# A nanobody at the helical surface of NapD

The target was NapD from Gammaproteobacteria, a chaperone for periplasmic nitrate reductase.

Target sequence: MAICSLIVQANPQCLDTVKESLGAMKGVEVHAHNEQGKMVVSIDHPSRTYCSQAMSDMTQIQGVMSTSLVYEYQEDLEPGFASK

Starting nanobody sequence: QVQLQESGGGLVAAGGSLRLSCAASGNLLSIPTVGWYRQAPGKERELVASISRYEVTNYADSVKGRFTISRDNAKNTVYLAMASLKPEDTAVYYCAASLRLALPHYILKEEDYKYWGQGTQVTVSS

Here is the predicted structure of the unmutated complex.
Amino acid sequence: MAICSLIVQANPQCLDTVKESLGAMKGVEVHAHNEQGKMVVSIDHPSRTYCSQAMSDMTQIQGVMSTSLVYEYQEDLEPGFASK
Amino acid sequence: QVQLQESGGGLVAAGGSLRLSCAASGNLLSIPTVGWYRQAPGKERELVASISRYEVTNYADSVKGRFTISRDNAKNTVYLAMASLKPEDTAVYYCAASLRLALPHYILKEEDYKYWGQGTQVTVSS
């Protein structure tokens, strides 16, 4: 399980549609935003998948200007017996 | 390259239900969007429903409230649950995959789907 915190910079004129698009993405949550289009966003992944895939996918949303990783927390669920 | 295989088609009475399955080769999470299309005889192929890897869904107006698209990442399978079936739902149903991400405000065109299954027939008798 991995949790990423991001800053998403959106065009202020597109803020509502960007917020709606992000909020519709499962595992993605918009926590806060300002009038300049700066958004605090988290991504909760069920596996060790990359935050980078989601950050890249978010650039496909019209009005998203950039994404910046703030931090990444990765919790290893009980490890299997992978190495011997 | 993505390989898709549909199953679950068949003959059903009007008002009945079916669930179609689309099994994807490899990891379903690597596929941005999977859609179901249908084509009735003599008609153009039309989008029925789509689902992104983030479970953003889109539906054709003609199926809203009756059909539900879903995905099971562990089984690498996308499902189309069809309820309250009507004779006009009779068609060949195709599973298709796109390298583009479907969003609430960005509906993919048929041309965006590069990988297609062979189709499964659904026939709804009156």

The site was largely helical, offering the nonpolar Ala24, Met25 and Ile61, the charged Glu20, Lys26 and Asp57, and the polar Gln53 and Gln60. The nanobody met it with two loops, CDR2 and CDR3. Numbering ran sequentially along each chain, not by an antibody scheme. All structures and binding outcomes were computed, not measured.

## Trial 1: p.Leu101Asn

The binder's Leu101, in CDR3, rested against target Asp57 and hydrogen-bonded to Gln60 through its backbone. With p.Leu101Asn, predicted binding worsened. No reliable pose emerged; a polar amide may have replaced leucine's nonpolar surface poorly.

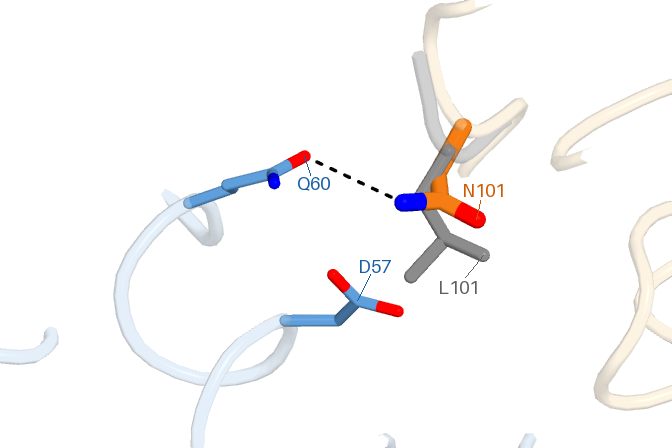
The p.Leu101Asn substitution beside target Asp57 and Gln60, with the old side chain gray, the new one orange and target residues blue. Dashes in these pictures mark polar contacts in a single prediction; the text follows the consensus of the predictions, so the two can differ.

## Trial 2: p.Leu101Phe and p.Pro104Asn

Leu101 was replaced again, together with Pro104, which lay against target Ser21 and Ala24. The pair was a large predicted loss for binding. The complex could not be modelled confidently, and neither substitution could be blamed from this trial alone.

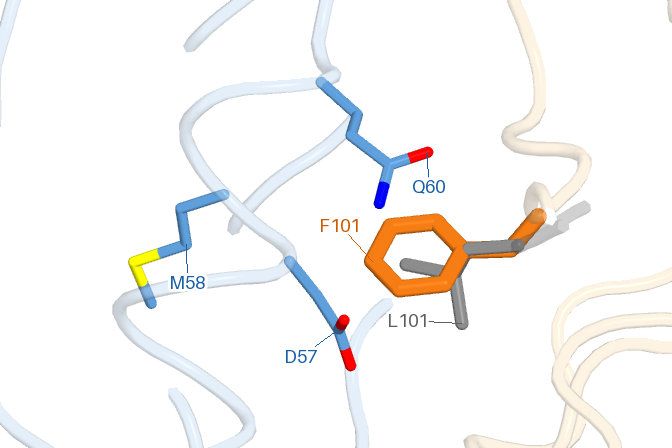
The p.Leu101Phe substitution near target Asp57, Met58 and Gln60.

## Trial 3: p.Leu101Phe

This time only Leu101, the neighbor of target Asp57 and Gln60, changed. In the model, p.Leu101Phe seemed to hurt binding badly. The pose was again uncertain. Phenylalanine thus sufficed for a large loss, perhaps because its rigid ring was too bulky here.

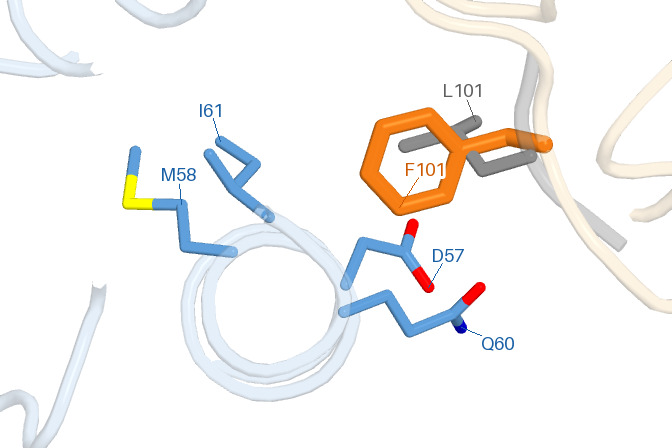
The p.Leu101Phe substitution amid target Asp57, Met58, Gln60 and Ile61.

## Trial 4: p.Tyr54Ser and p.Leu103Tyr

In CDR2, Tyr54 touched target Met25, Ala54 and Asp57, hydrogen-bonded to Asp57, and paired backbones with Lys26. In CDR3, Leu103 touched target Ile61. The variant was predicted to bind more tightly than the best design so far, and both substitutions were kept.

Ser54 retained the Met25 contact and backbone pairing, exchanging target Ala54 and Asp57 for Tyr50. Tyr103 stayed on Ile61 and added a hydrogen bond to the target's Gln62 backbone, while Leu101 gained packing against Gln60. Less crowding at 54 or the new hydroxyl at 103 could have been responsible.

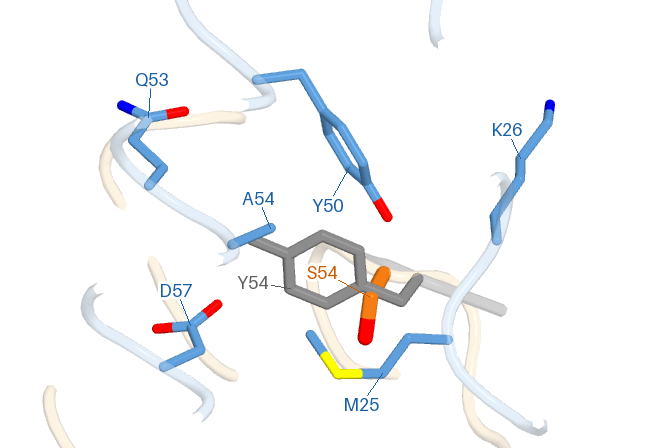
The p.Tyr54Ser substitution among target Met25, Lys26, Tyr50 and Asp57.

## Trial 5: p.Ala102Pro

The binder's Ala102 made no lasting contact with NapD. According to the prediction, p.Ala102Pro made the binder worse at holding the target. Proline made none either, but Leu101 lost its backbone bond to target Gln60. The ring probably constrained the loop in a way that suited this leucine poorly.

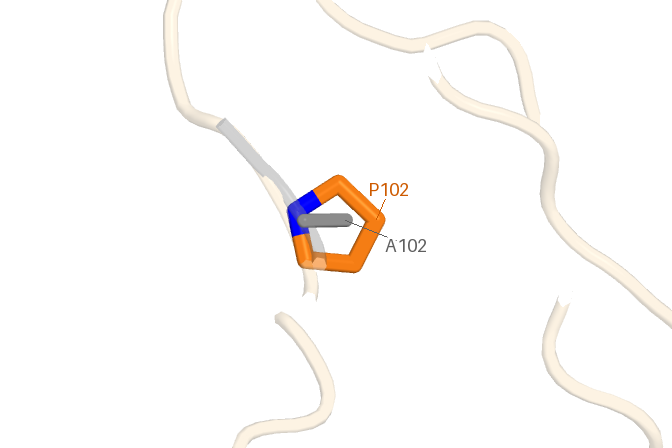
The p.Ala102Pro substitution, with no target residue close enough to draw.

## Trial 6: p.Pro32Ser and p.Val56Asn

Pro32, in CDR1, had no stable target contact, whereas Val56, in CDR2, covered target Ala24 and Met25. Predicted binding with these substitutions worsened sharply. No dependable pose was found. Asparagine may have mismatched the nonpolar patch, or serine may have loosened CDR1.

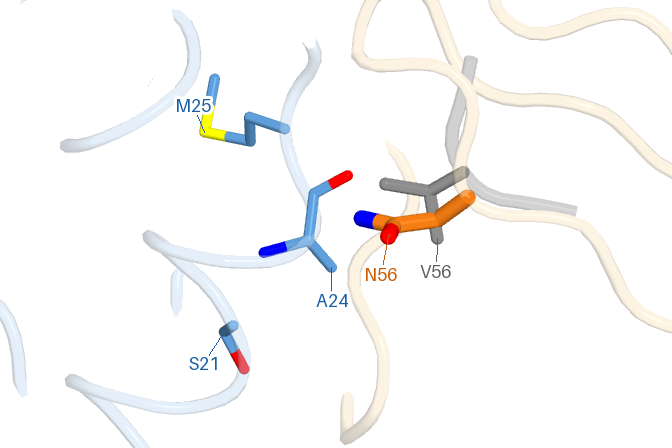
The p.Val56Asn substitution, laid onto the earlier design's pose, near target Ser21, Ala24 and Met25.

## Trial 7: p.Ser54Ile and p.Pro104Gln

The binder's Ser54 adjoined target Met25, Tyr50 and Lys26, and Pro104 adjoined Ser21 and Ala24. Replacing both was a major loss for computed binding. The binder's placement became uncertain, possibly through branching at 54, loss of proline's rigidity, or both.

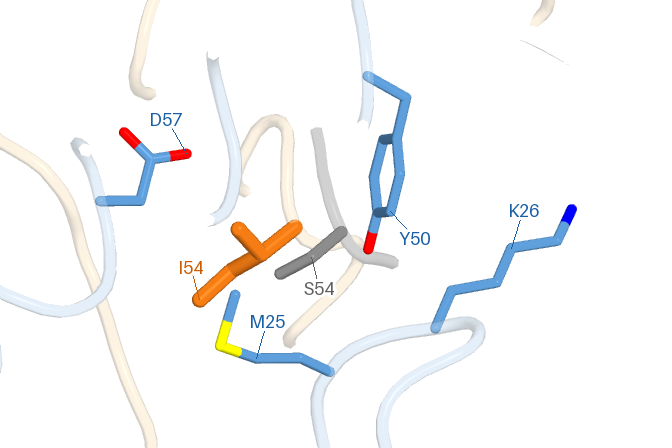
The p.Ser54Ile substitution near target Met25, Lys26, Tyr50 and Asp57.

## Trial 8: p.Leu99Tyr

Leu99, in CDR3, only grazed target Gln60. In the model, p.Leu99Tyr seemed to help binding, and it was carried forward. Tyr99 hydrogen-bonded to Gln60 through its backbone, so the ring probably acted indirectly, by positioning the loop.

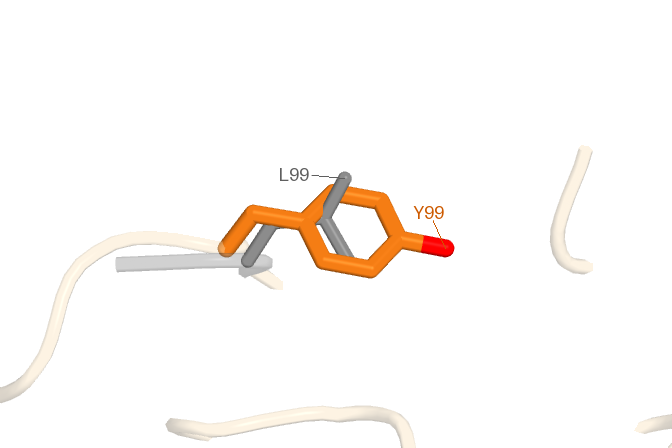
The p.Leu99Tyr substitution, with no target residue near enough to show.

## Trial 9: p.Tyr103Arg and p.Pro104Ala

The binder's Tyr103 engaged target Ile61 and the Gln62 backbone, while Pro104 sat on the helix bearing Ser21 and Ala24. The variant was predicted to bind far less tightly than the best design so far. It lacked a credible pose. A charge beside Ile61 and a more flexible loop were both plausible causes.

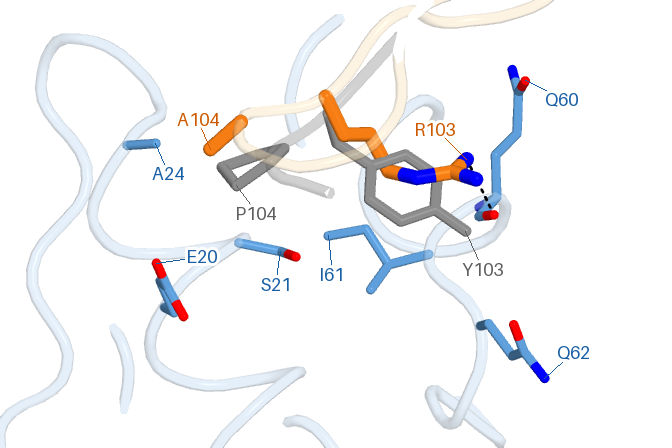
The p.Tyr103Arg and p.Pro104Ala substitutions near target Ser21, Ala24, Ile61 and Gln62.

## Trial 10: p.Arg53Lys

The binder's Arg53, in CDR2, lay against target Gln53 and formed a salt bridge with Asp57. According to the prediction, p.Arg53Lys made the binder much worse at holding the target, with no trustworthy pose. Positive charge alone was apparently insufficient: arginine reaches farther, and its flat guanidinium can engage both oxygens of a carboxylate.

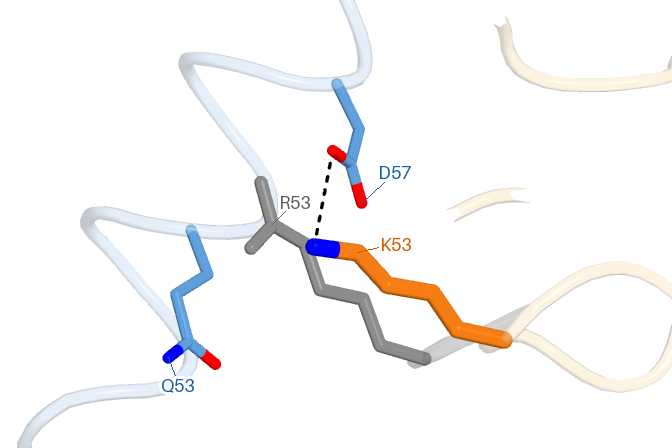
The p.Arg53Lys substitution beside target Gln53 and Asp57.

## Trial 11: p.Leu101Met

The binder's Leu101 now pressed against target Asp57 and Gln60, with its backbone bond to Gln60 intact. With p.Leu101Met, modelled binding worsened.

Methionine preserved those contacts, but its neighbors changed partners. Tyr103 gained target Met25, Gln60 and a hydrogen bond to the Asp57 backbone, while losing its bond to Gln62; Tyr99 lost its bond to Gln60. The flexible, unbranched side chain may have braced the loop less well.

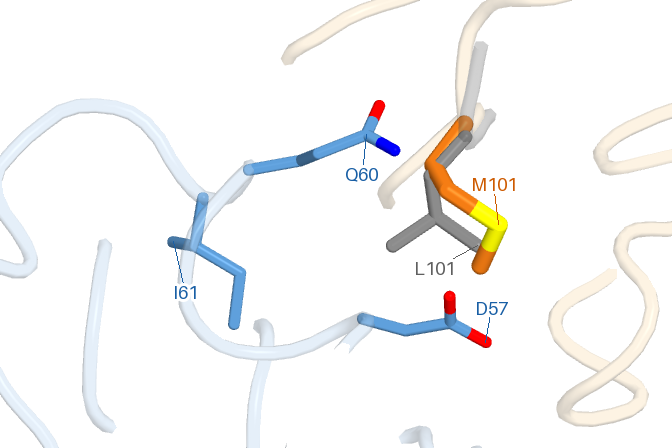
The p.Leu101Met substitution near target Asp57, Gln60 and Ile61.

## Trial 12: p.Tyr99Ala and p.Arg100Leu

The binder's Tyr99 made its backbone bond to target Gln60, which Arg100 merely brushed. The pair was a predicted loss for binding. Both new residues had only marginal contact with Gln60, although His105 gained contact with target Thr17. The missing bond may have mattered, but an effect of removing arginine could not be excluded.

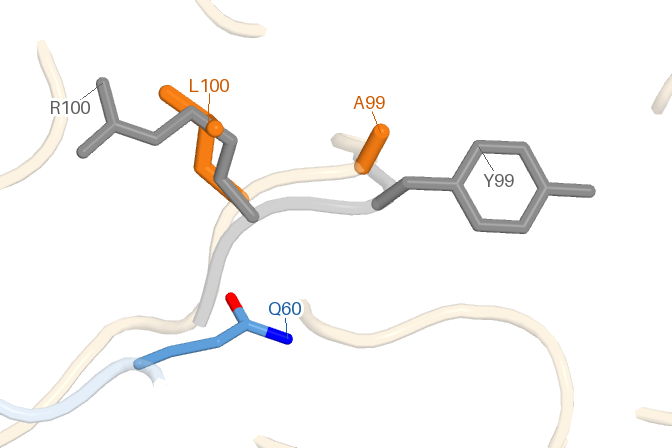
The p.Tyr99Ala and p.Arg100Leu substitutions near target Gln60.

## Trial 13: p.Leu101Ile and p.Ala102Pro

The binder's Leu101 contacted target Asp57 and Gln60, while Ala102 had no persistent partner. In the model, the two substitutions seemed to help binding, and both were retained.

Ile101 kept leucine's contacts, and Pro102 added none. Tyr103 gained target Met25 and Gln60 and moved its hydrogen bond from the Gln62 backbone to that of Asp57; the binder's Leu29 lost a backbone bond to target Gln53. Similar Tyr103 changes had accompanied the loss with Met101, so they could not explain the gain alone. Isoleucine and proline may have stiffened the loop compatibly, although proline had been unfavorable beside leucine in an earlier design.

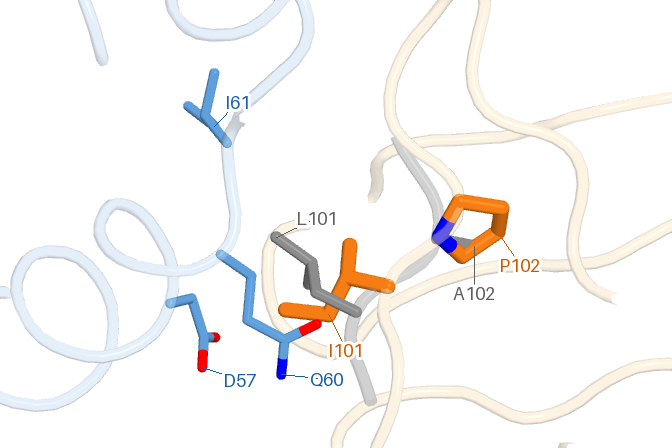
The p.Leu101Ile and p.Ala102Pro substitutions near target Asp57, Gln60 and Ile61.

## Trial 14: p.Glu55Asp and p.Tyr99Leu

Glu55, in CDR2, formed a salt bridge with target Lys26, and Tyr99 bonded to Gln60. This variant was expected to bind less tightly than the best design so far. Asp55 and Leu99 preserved both interactions, and Leu29 regained its bond to target Gln53, so the contacts left the loss unexplained.

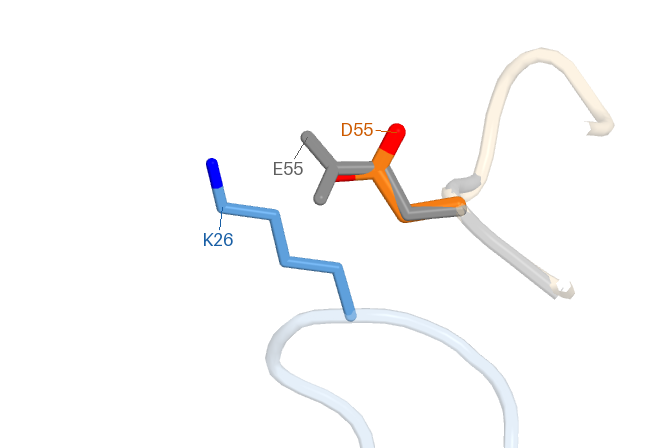
The p.Glu55Asp substitution beside target Lys26.

## Trial 15: p.Tyr103Val and p.His105Asn

The binder's Tyr103 spanned target Ser21, Met25, Gln60 and Ile61 and bonded to the Asp57 backbone; His105 hydrogen-bonded to Glu20. According to the prediction, these substitutions made the binder far worse at holding the target. No convincing pose remained. Valine probably could not cover tyrosine's footprint, and asparagine may have fallen short of Glu20.

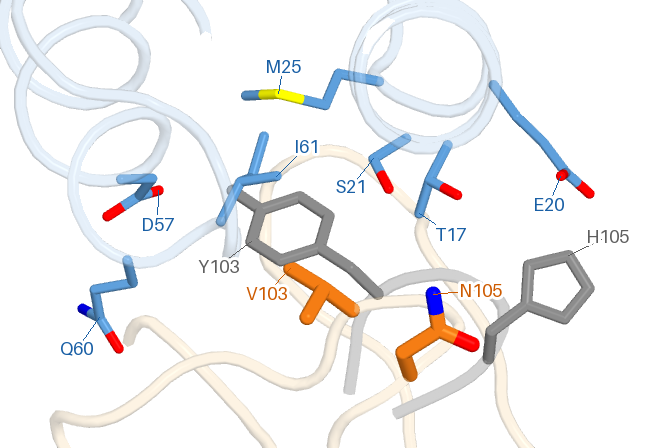
The p.Tyr103Val and p.His105Asn substitutions near target Glu20, Met25, Asp57 and Ile61.

## Trial 16: p.Ile101Pro and p.His105Phe

The binder's Ile101 sat against target Asp57 and made a backbone bond to Gln60, while His105 bonded to Glu20. Predicted binding with this pair worsened greatly, and the pose was unresolved. Either could have contributed: proline lacks a backbone NH, and phenylalanine's ring cannot replace histidine's hydrogen bond.

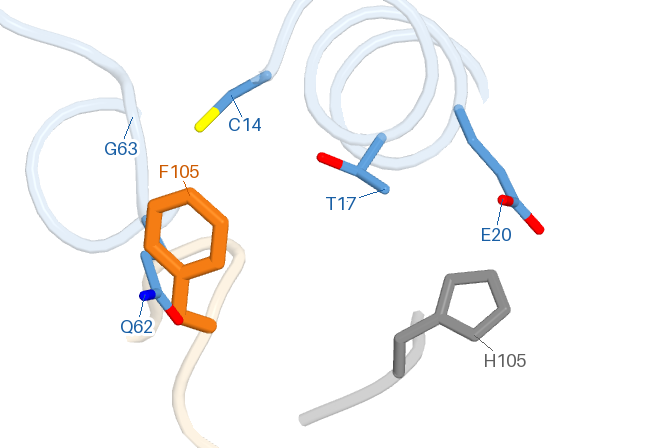
The p.His105Phe substitution, laid onto the earlier design's pose, near target Thr17 and Glu20.

## Trial 17: p.Ser54Leu

The binder's Ser54 touched target Met25 and Tyr50 and paired backbones with Lys26. The p.Ser54Leu substitution was a large predicted loss for binding. Leucine kept every contact and added target Ala54, so more contact did not mean a better fit. Since tyrosine had been accommodated earlier, branching or the missing hydroxyl seemed a likelier cause than size alone.

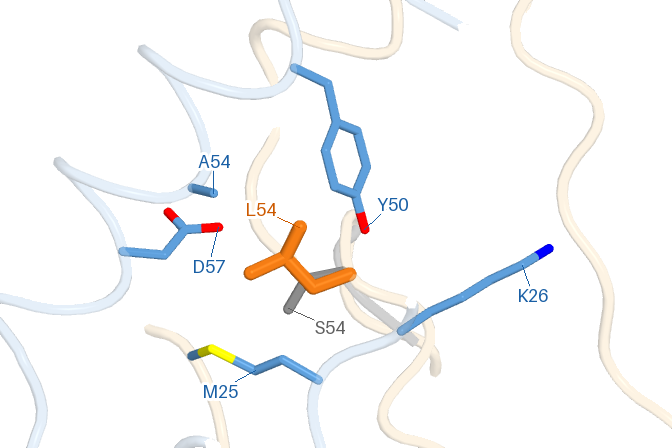
The p.Ser54Leu substitution among target Met25, Lys26, Tyr50, Ala54 and Asp57.

## Trial 18: p.Arg53Lys and p.Glu55Val

The binder's Arg53 and Glu55 formed salt bridges with target Asp57 and Lys26, respectively. In the model, replacing them seemed to hurt binding severely, leaving no reliable pose. Valine could not form a salt bridge, but lysine alone had already caused a large predicted loss, so valine's share was unknown.

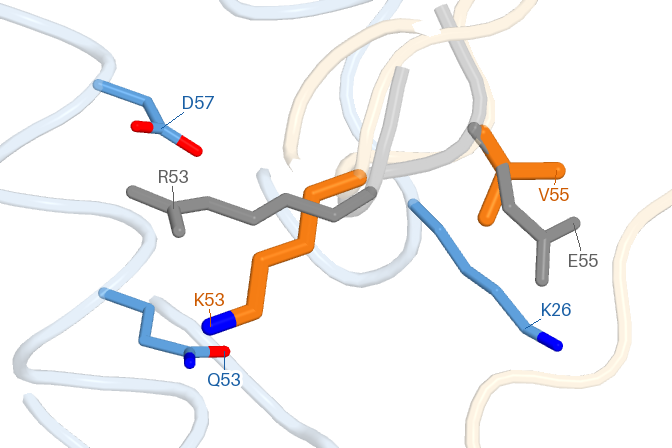
The p.Arg53Lys and p.Glu55Val substitutions, laid onto the earlier design's pose, near target Lys26, Gln53 and Asp57.

## Trial 19: p.Ile101Phe and p.Lys114Ala

The binder's Ile101 met target Asp57 and Gln60; Lys114, later in CDR3, had no consistent target contact. The variant was predicted to bind much less tightly than the best design so far.

Ala114 made no stable contact either. Phe101 additionally reached target Met25 and Ile61, but Val56 and Tyr103 both lost Met25, and Tyr103 lost its bond to the Asp57 backbone. The ring probably displaced its neighbors, consistent with trial 3, though p.Lys114Ala was never tested separately.

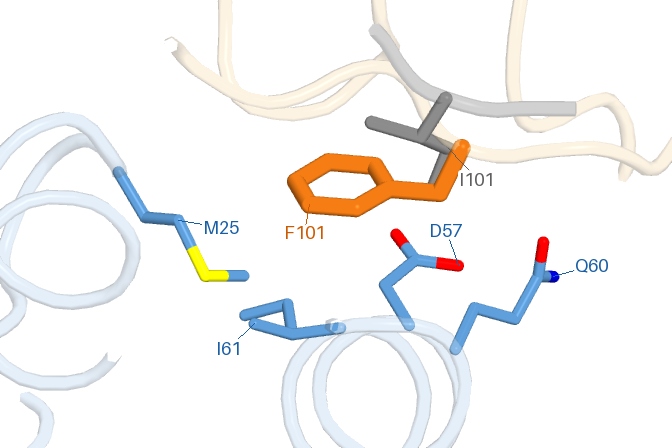
The p.Ile101Phe substitution amid target Met25, Asp57, Gln60 and Ile61.

## What NapD asked of a binder

The best design overall came from trial 13 and carried p.Tyr54Ser, p.Leu99Tyr, p.Leu101Ile, p.Ala102Pro and p.Leu103Tyr. Its interface was modelled confidently, and its predicted binding far exceeded that of the starting nanobody.

Final sequence: QVQLQESGGGLVAAGGSLRLSCAASGNLLSIPTVGWYRQAPGKERELVASISRSEVTNYADSVKGRFTISRDNAKNTVYLAMASLKPEDTAVYYCAASYRIPYPHYILKEEDYKYWGQGTQVTVSS

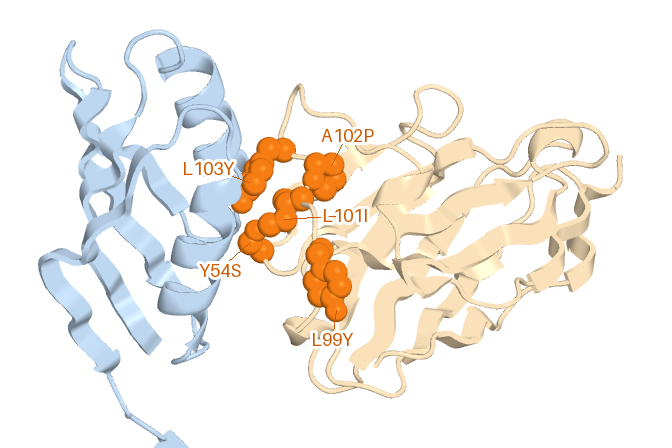
The final complex, with the target pale blue, the binder pale orange and side chains that differ from the start as orange spheres.

In CDR2, the predictions favored arginine at 53 facing target Asp57, and a small polar serine at 54, backbone-paired with target Lys26. Glu55 supplied the charge opposite Lys26, and Val56 covered target Ala24 and Met25.

In CDR3, they favored tyrosine at 99 and a branched aliphatic residue at 101, both backbone-bonded to target Gln60, with Pro102 favorable only in the company of Ile101. Tyr103 provided a broad ring across target Met25 and Ile61, Pro104 a compact fit against Ser21 and Ala24, and His105 a hydrogen bond to Glu20. The evidence for positions 55, 56 and 102–105 rested wholly or partly on paired substitutions.

The predictions argued against lysine at 53, leucine at 54, and asparagine, methionine or phenylalanine at 101, and against adding nonpolar bulk merely to touch more of the target.